The target is RelE, a bacterial addiction module toxin, and the binder is a nanobody.

Target sequence: MNLKIVVRKQAEADIAAAAIWYDQQNPGLGTEYLRAVDVCIASIARNPAMYATVYRTVKRALLRRFPYGIFYIITNENIVIIACLHGKQNPNRIKSRS

Starting nanobody: DVQLVESGGGLVQPGGSLRLSCAASGRIFSNPPMGWFRQAPGKAREFVVAIDWDGNTYDAVSLEGRFTISRDNAKNTVYLQINSLRPEDTAVYYCASGYRLSGVSDSESLIILYWGQGTLVTVSS

Predicted starting complex, target first:
Amino acid sequence: MNLKIVVRKQAEADIAAAAIWYDQQNPGLGTEYLRAVDVCIASIARNPAMYATVYRTVKRALLRRFPYGIFYIITNENIVIIACLHGKQNPNRIKSRS
Amino acid sequence: DVQLVESGGGLVQPGGSLRLSCAASGRIFSNPPMGWFRQAPGKAREFVVAIDWDGNTYDAVSLEGRFTISRDNAKNTVYLQINSLRPEDTAVYYCASGYRLSGVSDSESLIILYWGQGTLVTVSS
């Protein structure tokens, strides 16, 4: 069964904020970050159960090259992306989103 | 920093047409996905139409093809052609620049990076 990828609005905001920040540091770096997000989401879609659970049912997949993790849950119908957070951020932020 | 400046809004009669422009300046990606959104008084901002880096367009099905986006890459400008205007099209129209996630997804989401300040379109008799 192929589950659909759904990105919550707050996760979209996480992704956008980081992309803007990277582009401000070095033009073009935001695009490289977004490409890494794409690759990570594709990997989650292929093997949604593969990644470690980090809080209750929330799983985390790490981006390549960038110190961010994509956080998601698996439902009966969907893979729901709930956050994209820097690895140094407080893990309690996931509790408010799960 | 990227700036998006909309222009071309105004008062128009029902059945008329209007062309909005959105000029992008600053450190922009090469041919970024761009789109138009609108917000009617008392309503949430809604998607209208978008154009990807390769020129493919996506529109909101409920708008019945009355809204057409085009792009002039030499000018870093996108246009919104609005035909057969109706009073319910009255709204502030916003230009947006974004990124479309290329993973397999049924999401209609364009990841929005930058917004313009908006241009008002008023349709009244």

The site is largely helical, spanning target K9 to D23 and G30 to I41, with P27 in the loop between and K4, I5 and V7 on a neighbouring strand. The nanobody meets it with CDR1 and CDR3. Numbering is sequential along each chain, and every substitution is in the binder. All structures and outcomes are computed rather than measured.

The first variant carries S30→K in CDR1 and D52→S in CDR2, where neither original residue keeps in touch with the target. It is predicted to engage RelE about as tightly as the starting design, which is retained. The new side chains also stay clear of the target, probably explaining the indifference.

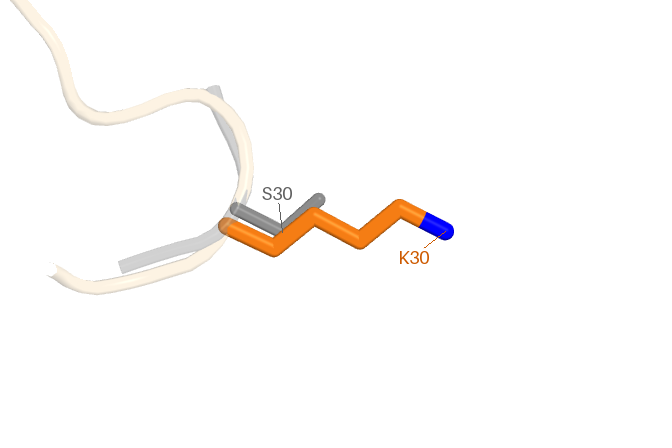
S30→K, with the old side chain gray and the new orange; target residues, blue in close-ups, are too distant to appear. Throughout, dashed lines are the polar contacts of just the one model drawn; the description keeps to bonds found in a majority of the models.

R27→Y changes a CDR1 residue resting on target P27, and S105→F a CDR3 residue grazing target I5. Predicted affinity worsens greatly. No reliable bound arrangement emerges, so contacts cannot show which aromatic ring is responsible.

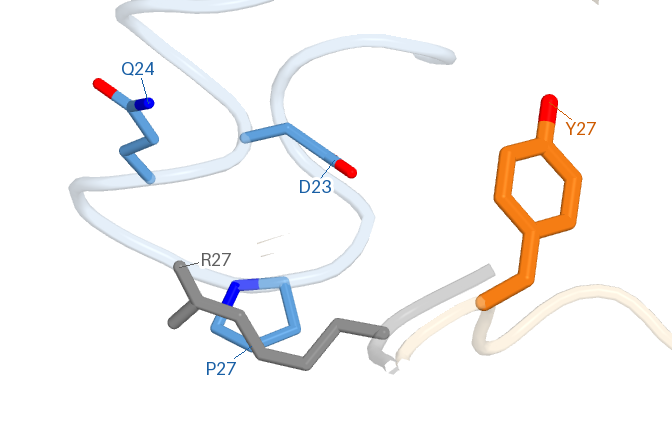
R27→Y, overlaid on the earlier pose beside target D23, Q24 and P27.

Next come F29→L, Y99→R and I111→D. F29 lies against target D23, Y99 covers target L34 and hydrogen-bonds to D38, and I111 sits on target E12 and A16. These substitutions are expected to lower binding sharply. The pose becomes uncertain; one plausible cost is replacing a hydrophobic residue with a carboxylate beside acidic E12.

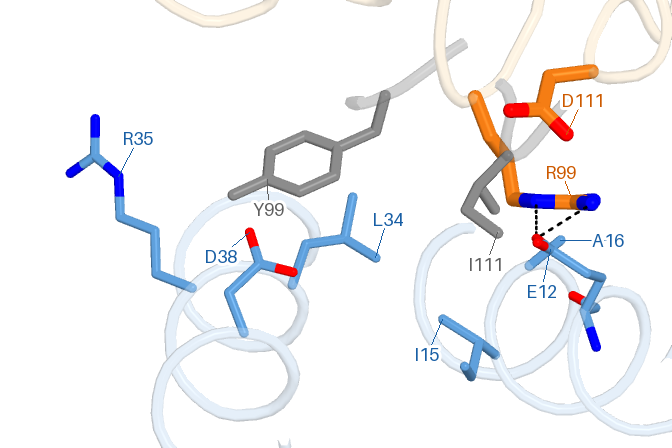
Y99→R and I111→D among target E12, A16, L34 and D38.

S30→K now accompanies S105→E and S107→P. Of these serines only S105 reaches the target, brushing I5. For predicted binding the combination is highly beneficial, and it becomes the best design so far. E105 lightly touches target K4 and I111 adds target I15, while R27 leaves target P27 and forms a salt bridge with D23. K30 and P107 make no lasting contact. Glutamate may suit the nearby lysine and proline may stiffen CDR3, but neither effect is isolated.

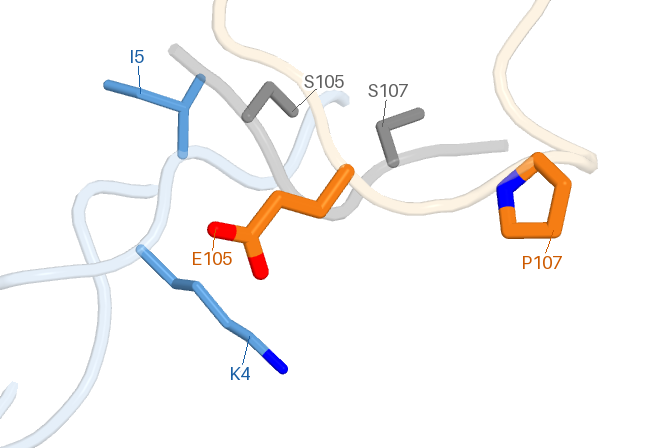
S105→E and S107→P with target K4 and I5.

On this background, R27→A removes the salt bridge to target D23, while E105→Y and L110→R replace residues skimming target K4 and E12, respectively. The computed outcome is strongly negative for binding. With no dependable pose, lost charge pairing is only a possible cause.

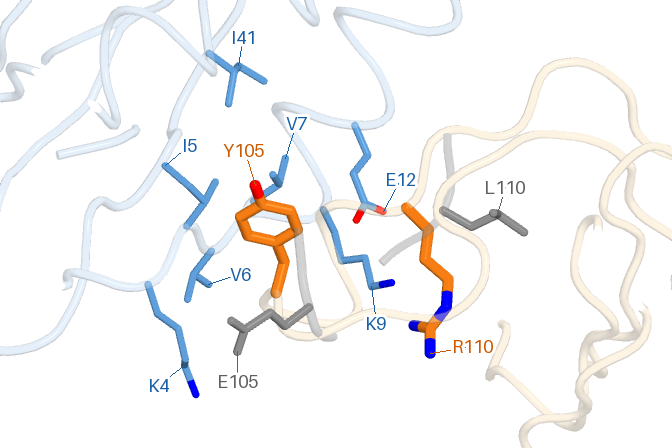
E105→Y and L110→R, overlaid on the earlier pose near target K4, I5, K9 and E12.

Y99→F removes the hydroxyl from the residue bonded to target D38, L110→D alters a light contact with target E12, and L113→I reshapes the side chain on target A16. The variant is predicted to engage far less tightly than the best design so far. The binder shifts: F99 meets target L34, V37 and D38 without the hydrogen bond, I113 adds L34, and S109 loses its bond to target E12. The missing bonds, or D110's charge beside E12, may outweigh the added packing.

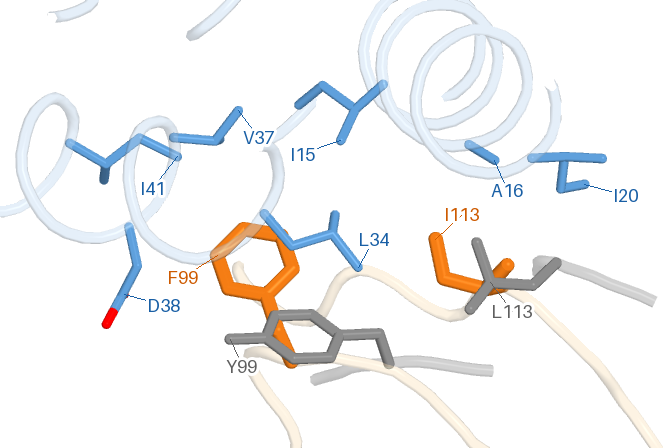
Y99→F and L113→I with target A16, L34, V37 and D38.

S109→R and L110→P both act at target E12, which the serine hydrogen-bonds and the leucine grazes. Modelled affinity falls steeply. R109 scarcely reaches E12 and P110 loses contact, although E105 gains a backbone bond with target I5. A positive charge apparently does not guarantee a good partner for E12, and proline may also distort the loop.

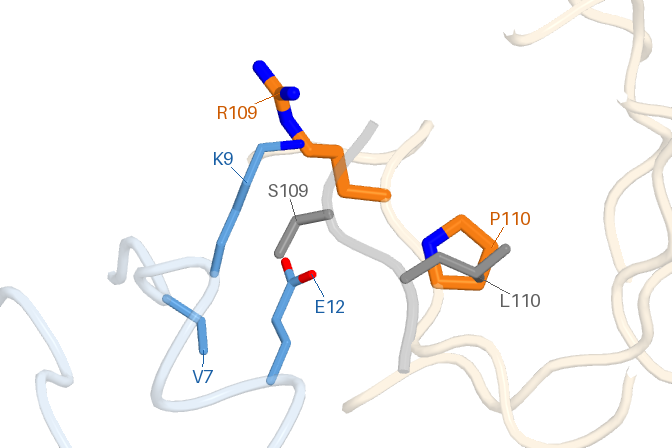
S109→R and L110→P near target V7, K9 and E12.

L101→E, S109→K and I112→W replace, in order, packing on target I41, the bond to target E12 and a faint contact with target A16. Introducing them is expected to weaken binding greatly. No pose is trustworthy, but a charge against nonpolar I41 is a likely liability.

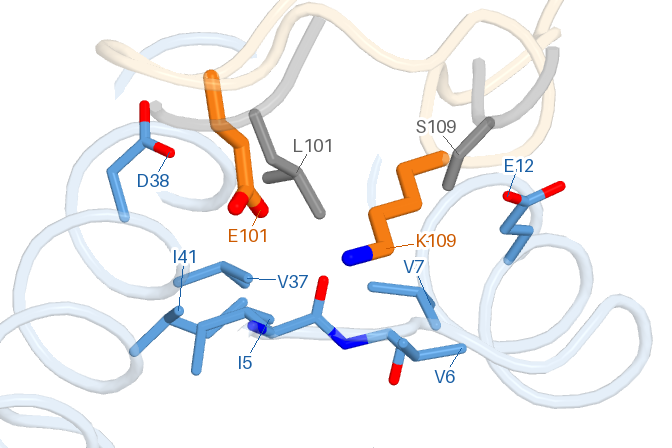
L101→E and S109→K, overlaid on the earlier pose near target E12, D38 and I41.

F29→S removes a ring now lying on target G30, T31 and L34, and Y114→H changes a residue just touching target D23. The pair is beneficial for predicted binding and is carried forward. Neither new residue holds a target contact, so the contacts do not explain the gain.

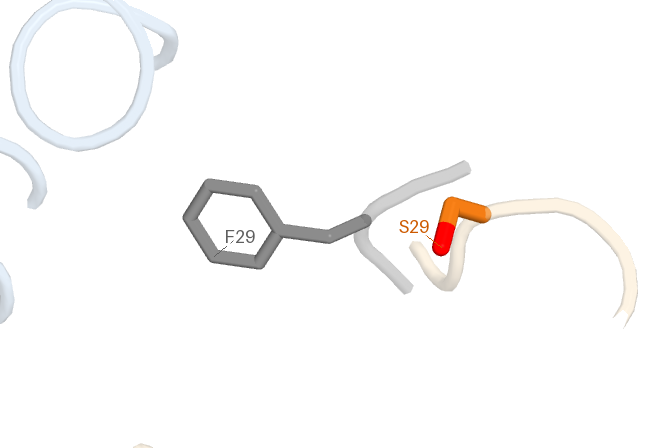
F29→S, with no target residue near enough to be drawn.

V104→Y enlarges a side chain set against target I5 and V7, and S109→R replaces the hydrogen-bond partner of target E12. Computed binding is much weaker. Y104 keeps V7 and bonds to E12, with which R109 forms a salt bridge, but E108 loses a backbone bond to target K9 and I111 leaves target I15. The larger residues may gain their polar contacts at the expense of the surrounding fit.

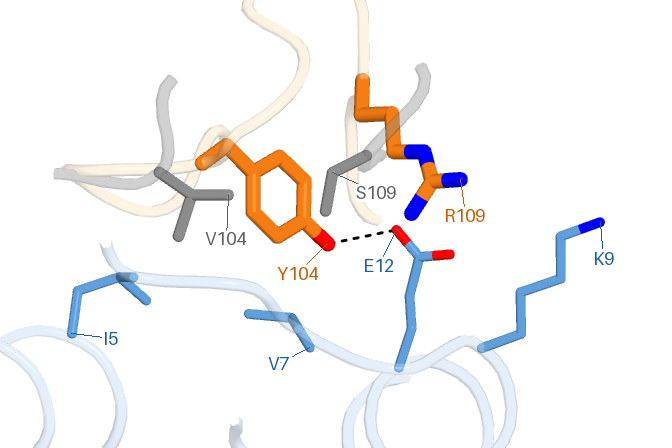
V104→Y and S109→R with target I5, V7, K9 and E12.

Y99→K, S102→N and S109→W all change hydrogen-bonding residues: Y99 and the backbone of S102 bond to target D38, and S109 to target E12. This binder is predicted to hold RelE far less tightly. Its placement is unresolved, though lysine probably cannot reproduce the ring's packing on target L34.

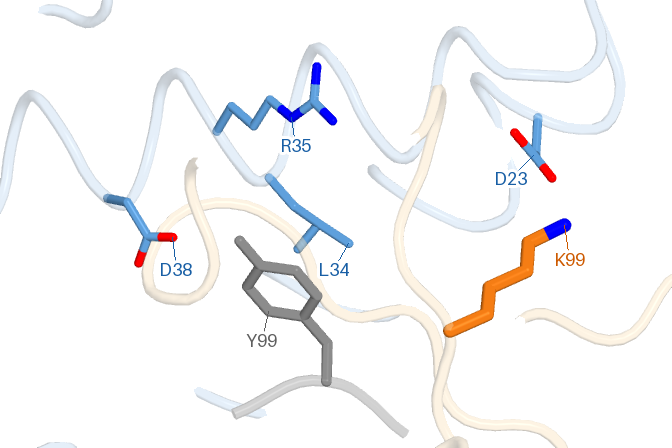
Y99→K, overlaid on the earlier pose beside target L34, R35 and D38.

S29→F and P33→T alter CDR1 residues that have no stable target contact. Predicted affinity improves, making this the best design so far. The restored F29 spreads across target A19, D23, G30, T31 and L34, while T33 stays off the target. A flat ring plausibly fits the space left by alanine and glycine, although T33 could contribute through loop shape.

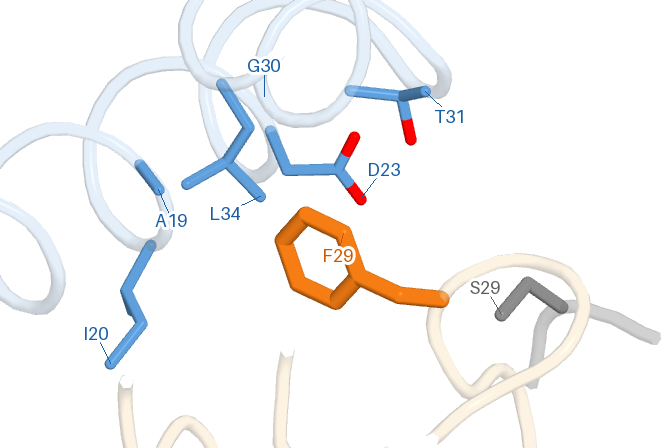
S29→F with target A19, D23, G30, T31 and L34.

F29→L replaces that ring, Y99→D the ring on target L34 and D38, and S109→H the serine bonded to target E12. Together they are expected to lower binding substantially. H109 bonds to E12 and the backbone of target V7, but L29 and D99 retain only L34. Reduced packing and like charges near D38 probably dominate.

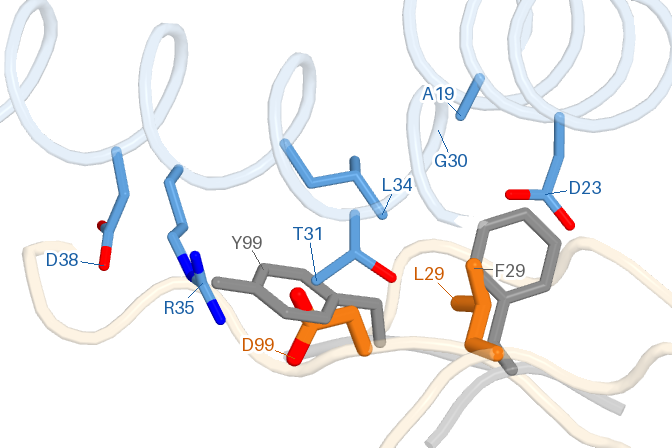
F29→L and Y99→D among target A19, D23, L34 and D38.

L101→Y changes the residue on target I41, and L110→I one whose backbone now bonds to target E12. For modelled binding, the pair is very harmful. Y101 reaches target V7 as well as I41, yet both I110 and S109 lack the earlier bonds to E12. Added bulk or branching near the backbone may displace this stretch of CDR3.

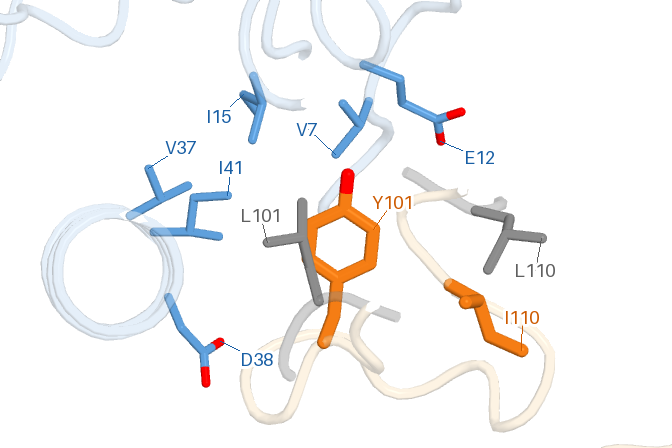
L101→Y and L110→I with target V7, E12 and I41.

Another variant combines G103→S, L110→Y and I111→L. G103 brushes target I5, L110 bonds to target E12, and I111 lies across target E12, I15 and A16. The computed outcome is negative for binding. S103 makes only glancing contacts, Y110 makes no steady ones, L111 loses A16, and S109 releases E12. A looser fit along this helix is the likely cost.

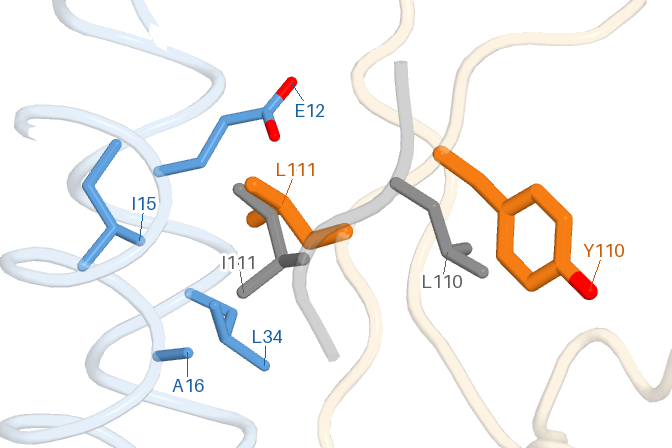
I111→L and L110→Y near target E12, I15 and A16.

F29→H changes the ring spanning target A19 to L34, E108→K a residue grazing target K9, and L110→E the residue bonded to target E12. The binder is predicted to engage much less tightly. H29 merely skims target T31, and K108 and E110 lightly touch K9 and E12. Each new charge faces its like, so repulsion may compound the lost packing.

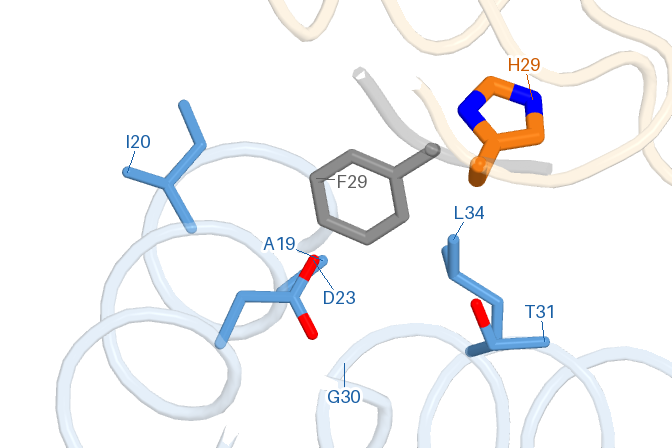
F29→H with target A19, D23, T31 and L34.

S102→R and S109→K replace serines bonded to target D38 and E12, respectively. Predicted affinity worsens. R102 keeps the backbone bond but adds no salt bridge, and K109 hardly touches E12. These long side chains seem poorly placed to exploit the acids.

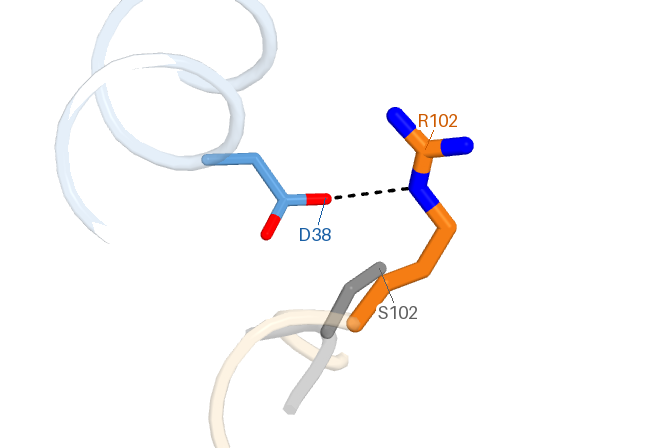
S102→R beside target D38.

F29→K replaces the broadly packed ring, G103→V the glycine near target I5, and I111→Y the residue on target E12, I15 and A16. Introducing them is expected to reduce binding greatly. In a shifted pose, V103 meets target D38, I41 and A42 and Y111 adds target L34, but K29 is disengaged, L101 leaves I41, and V104 leaves the target strand. The added bulk may push existing contacts apart.

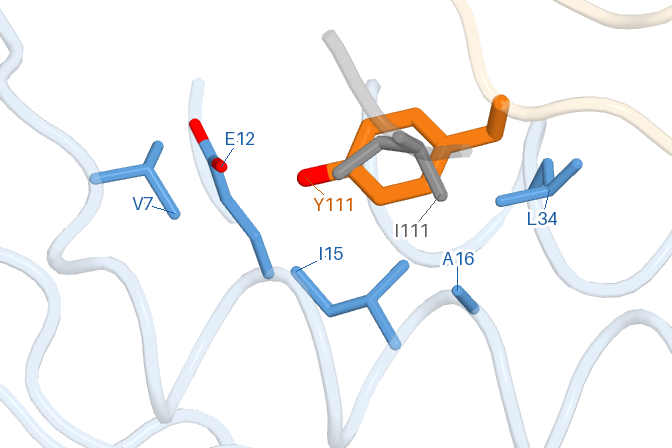
I111→Y among target E12, I15, A16 and L34.

F29→L is paired with I112→M, changing the ring between the target helices and a marginal contact with target A16. The pair is harmful to predicted binding. M112 remains marginal, L29 keeps only target T31 and L34, and the S109 bond to target E12 disappears. Leucine probably fills the patch less well than phenylalanine, though methionine may share responsibility.

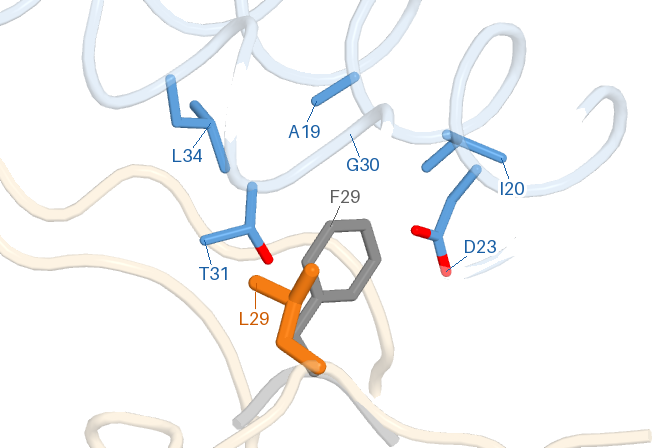
F29→L with target A19, D23, G30, T31 and L34.

The best design overall is the variant that introduced S29→F and P33→T. It differs from the start by S30→K, P33→T, S105→E, S107→P and Y114→H, and is predicted to bind far better, with a confidently modelled interface.

Final nanobody: DVQLVESGGGLVQPGGSLRLSCAASGRIFKNPTMGWFRQAPGKAREFVVAIDWDGNTYDAVSLEGRFTISRDNAKNTVYLQINSLRPEDTAVYYCASGYRLSGVEDPESLIILHWGQGTLVTVSS

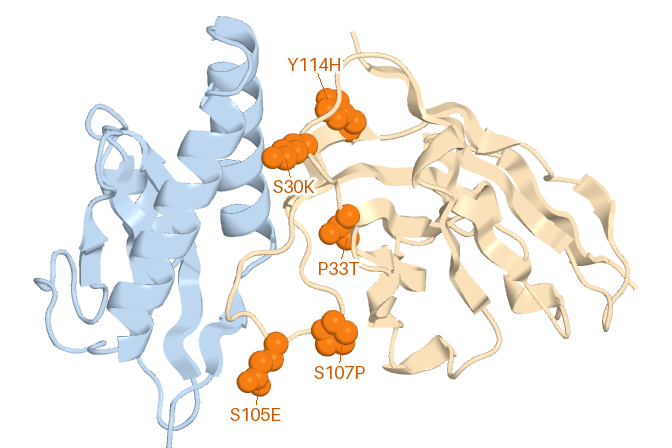
The final complex, with RelE pale blue, the nanobody pale orange and side chains that differ from the start as orange spheres.

Against RelE, the predictions favor a binder with tyrosine at 99, to cover target L34 and bond to D38, and aliphatic CDR3 side chains: L101 on target I41, V104 on I5 and V7, I111 on E12, I15 and A16, and L113 on A16. Phenylalanine at 29 packs most broadly between the helices, although one improved variant lacks it. The target's acids are best met by neutral hydrogen-bond partners, with S109 and the L110 backbone at E12 and the S102 backbone at D38.

Because substitutions come in groups, these preferences remain inferences. The predictions disfavor variants with larger residues at 109, added bulk at 101, 103 or 104, charges at 99, 101 or 111, or acids beside target E12. They favor preserving the central contacts and varying the residues at or beyond the edge of the interface, where all the retained substitutions lie.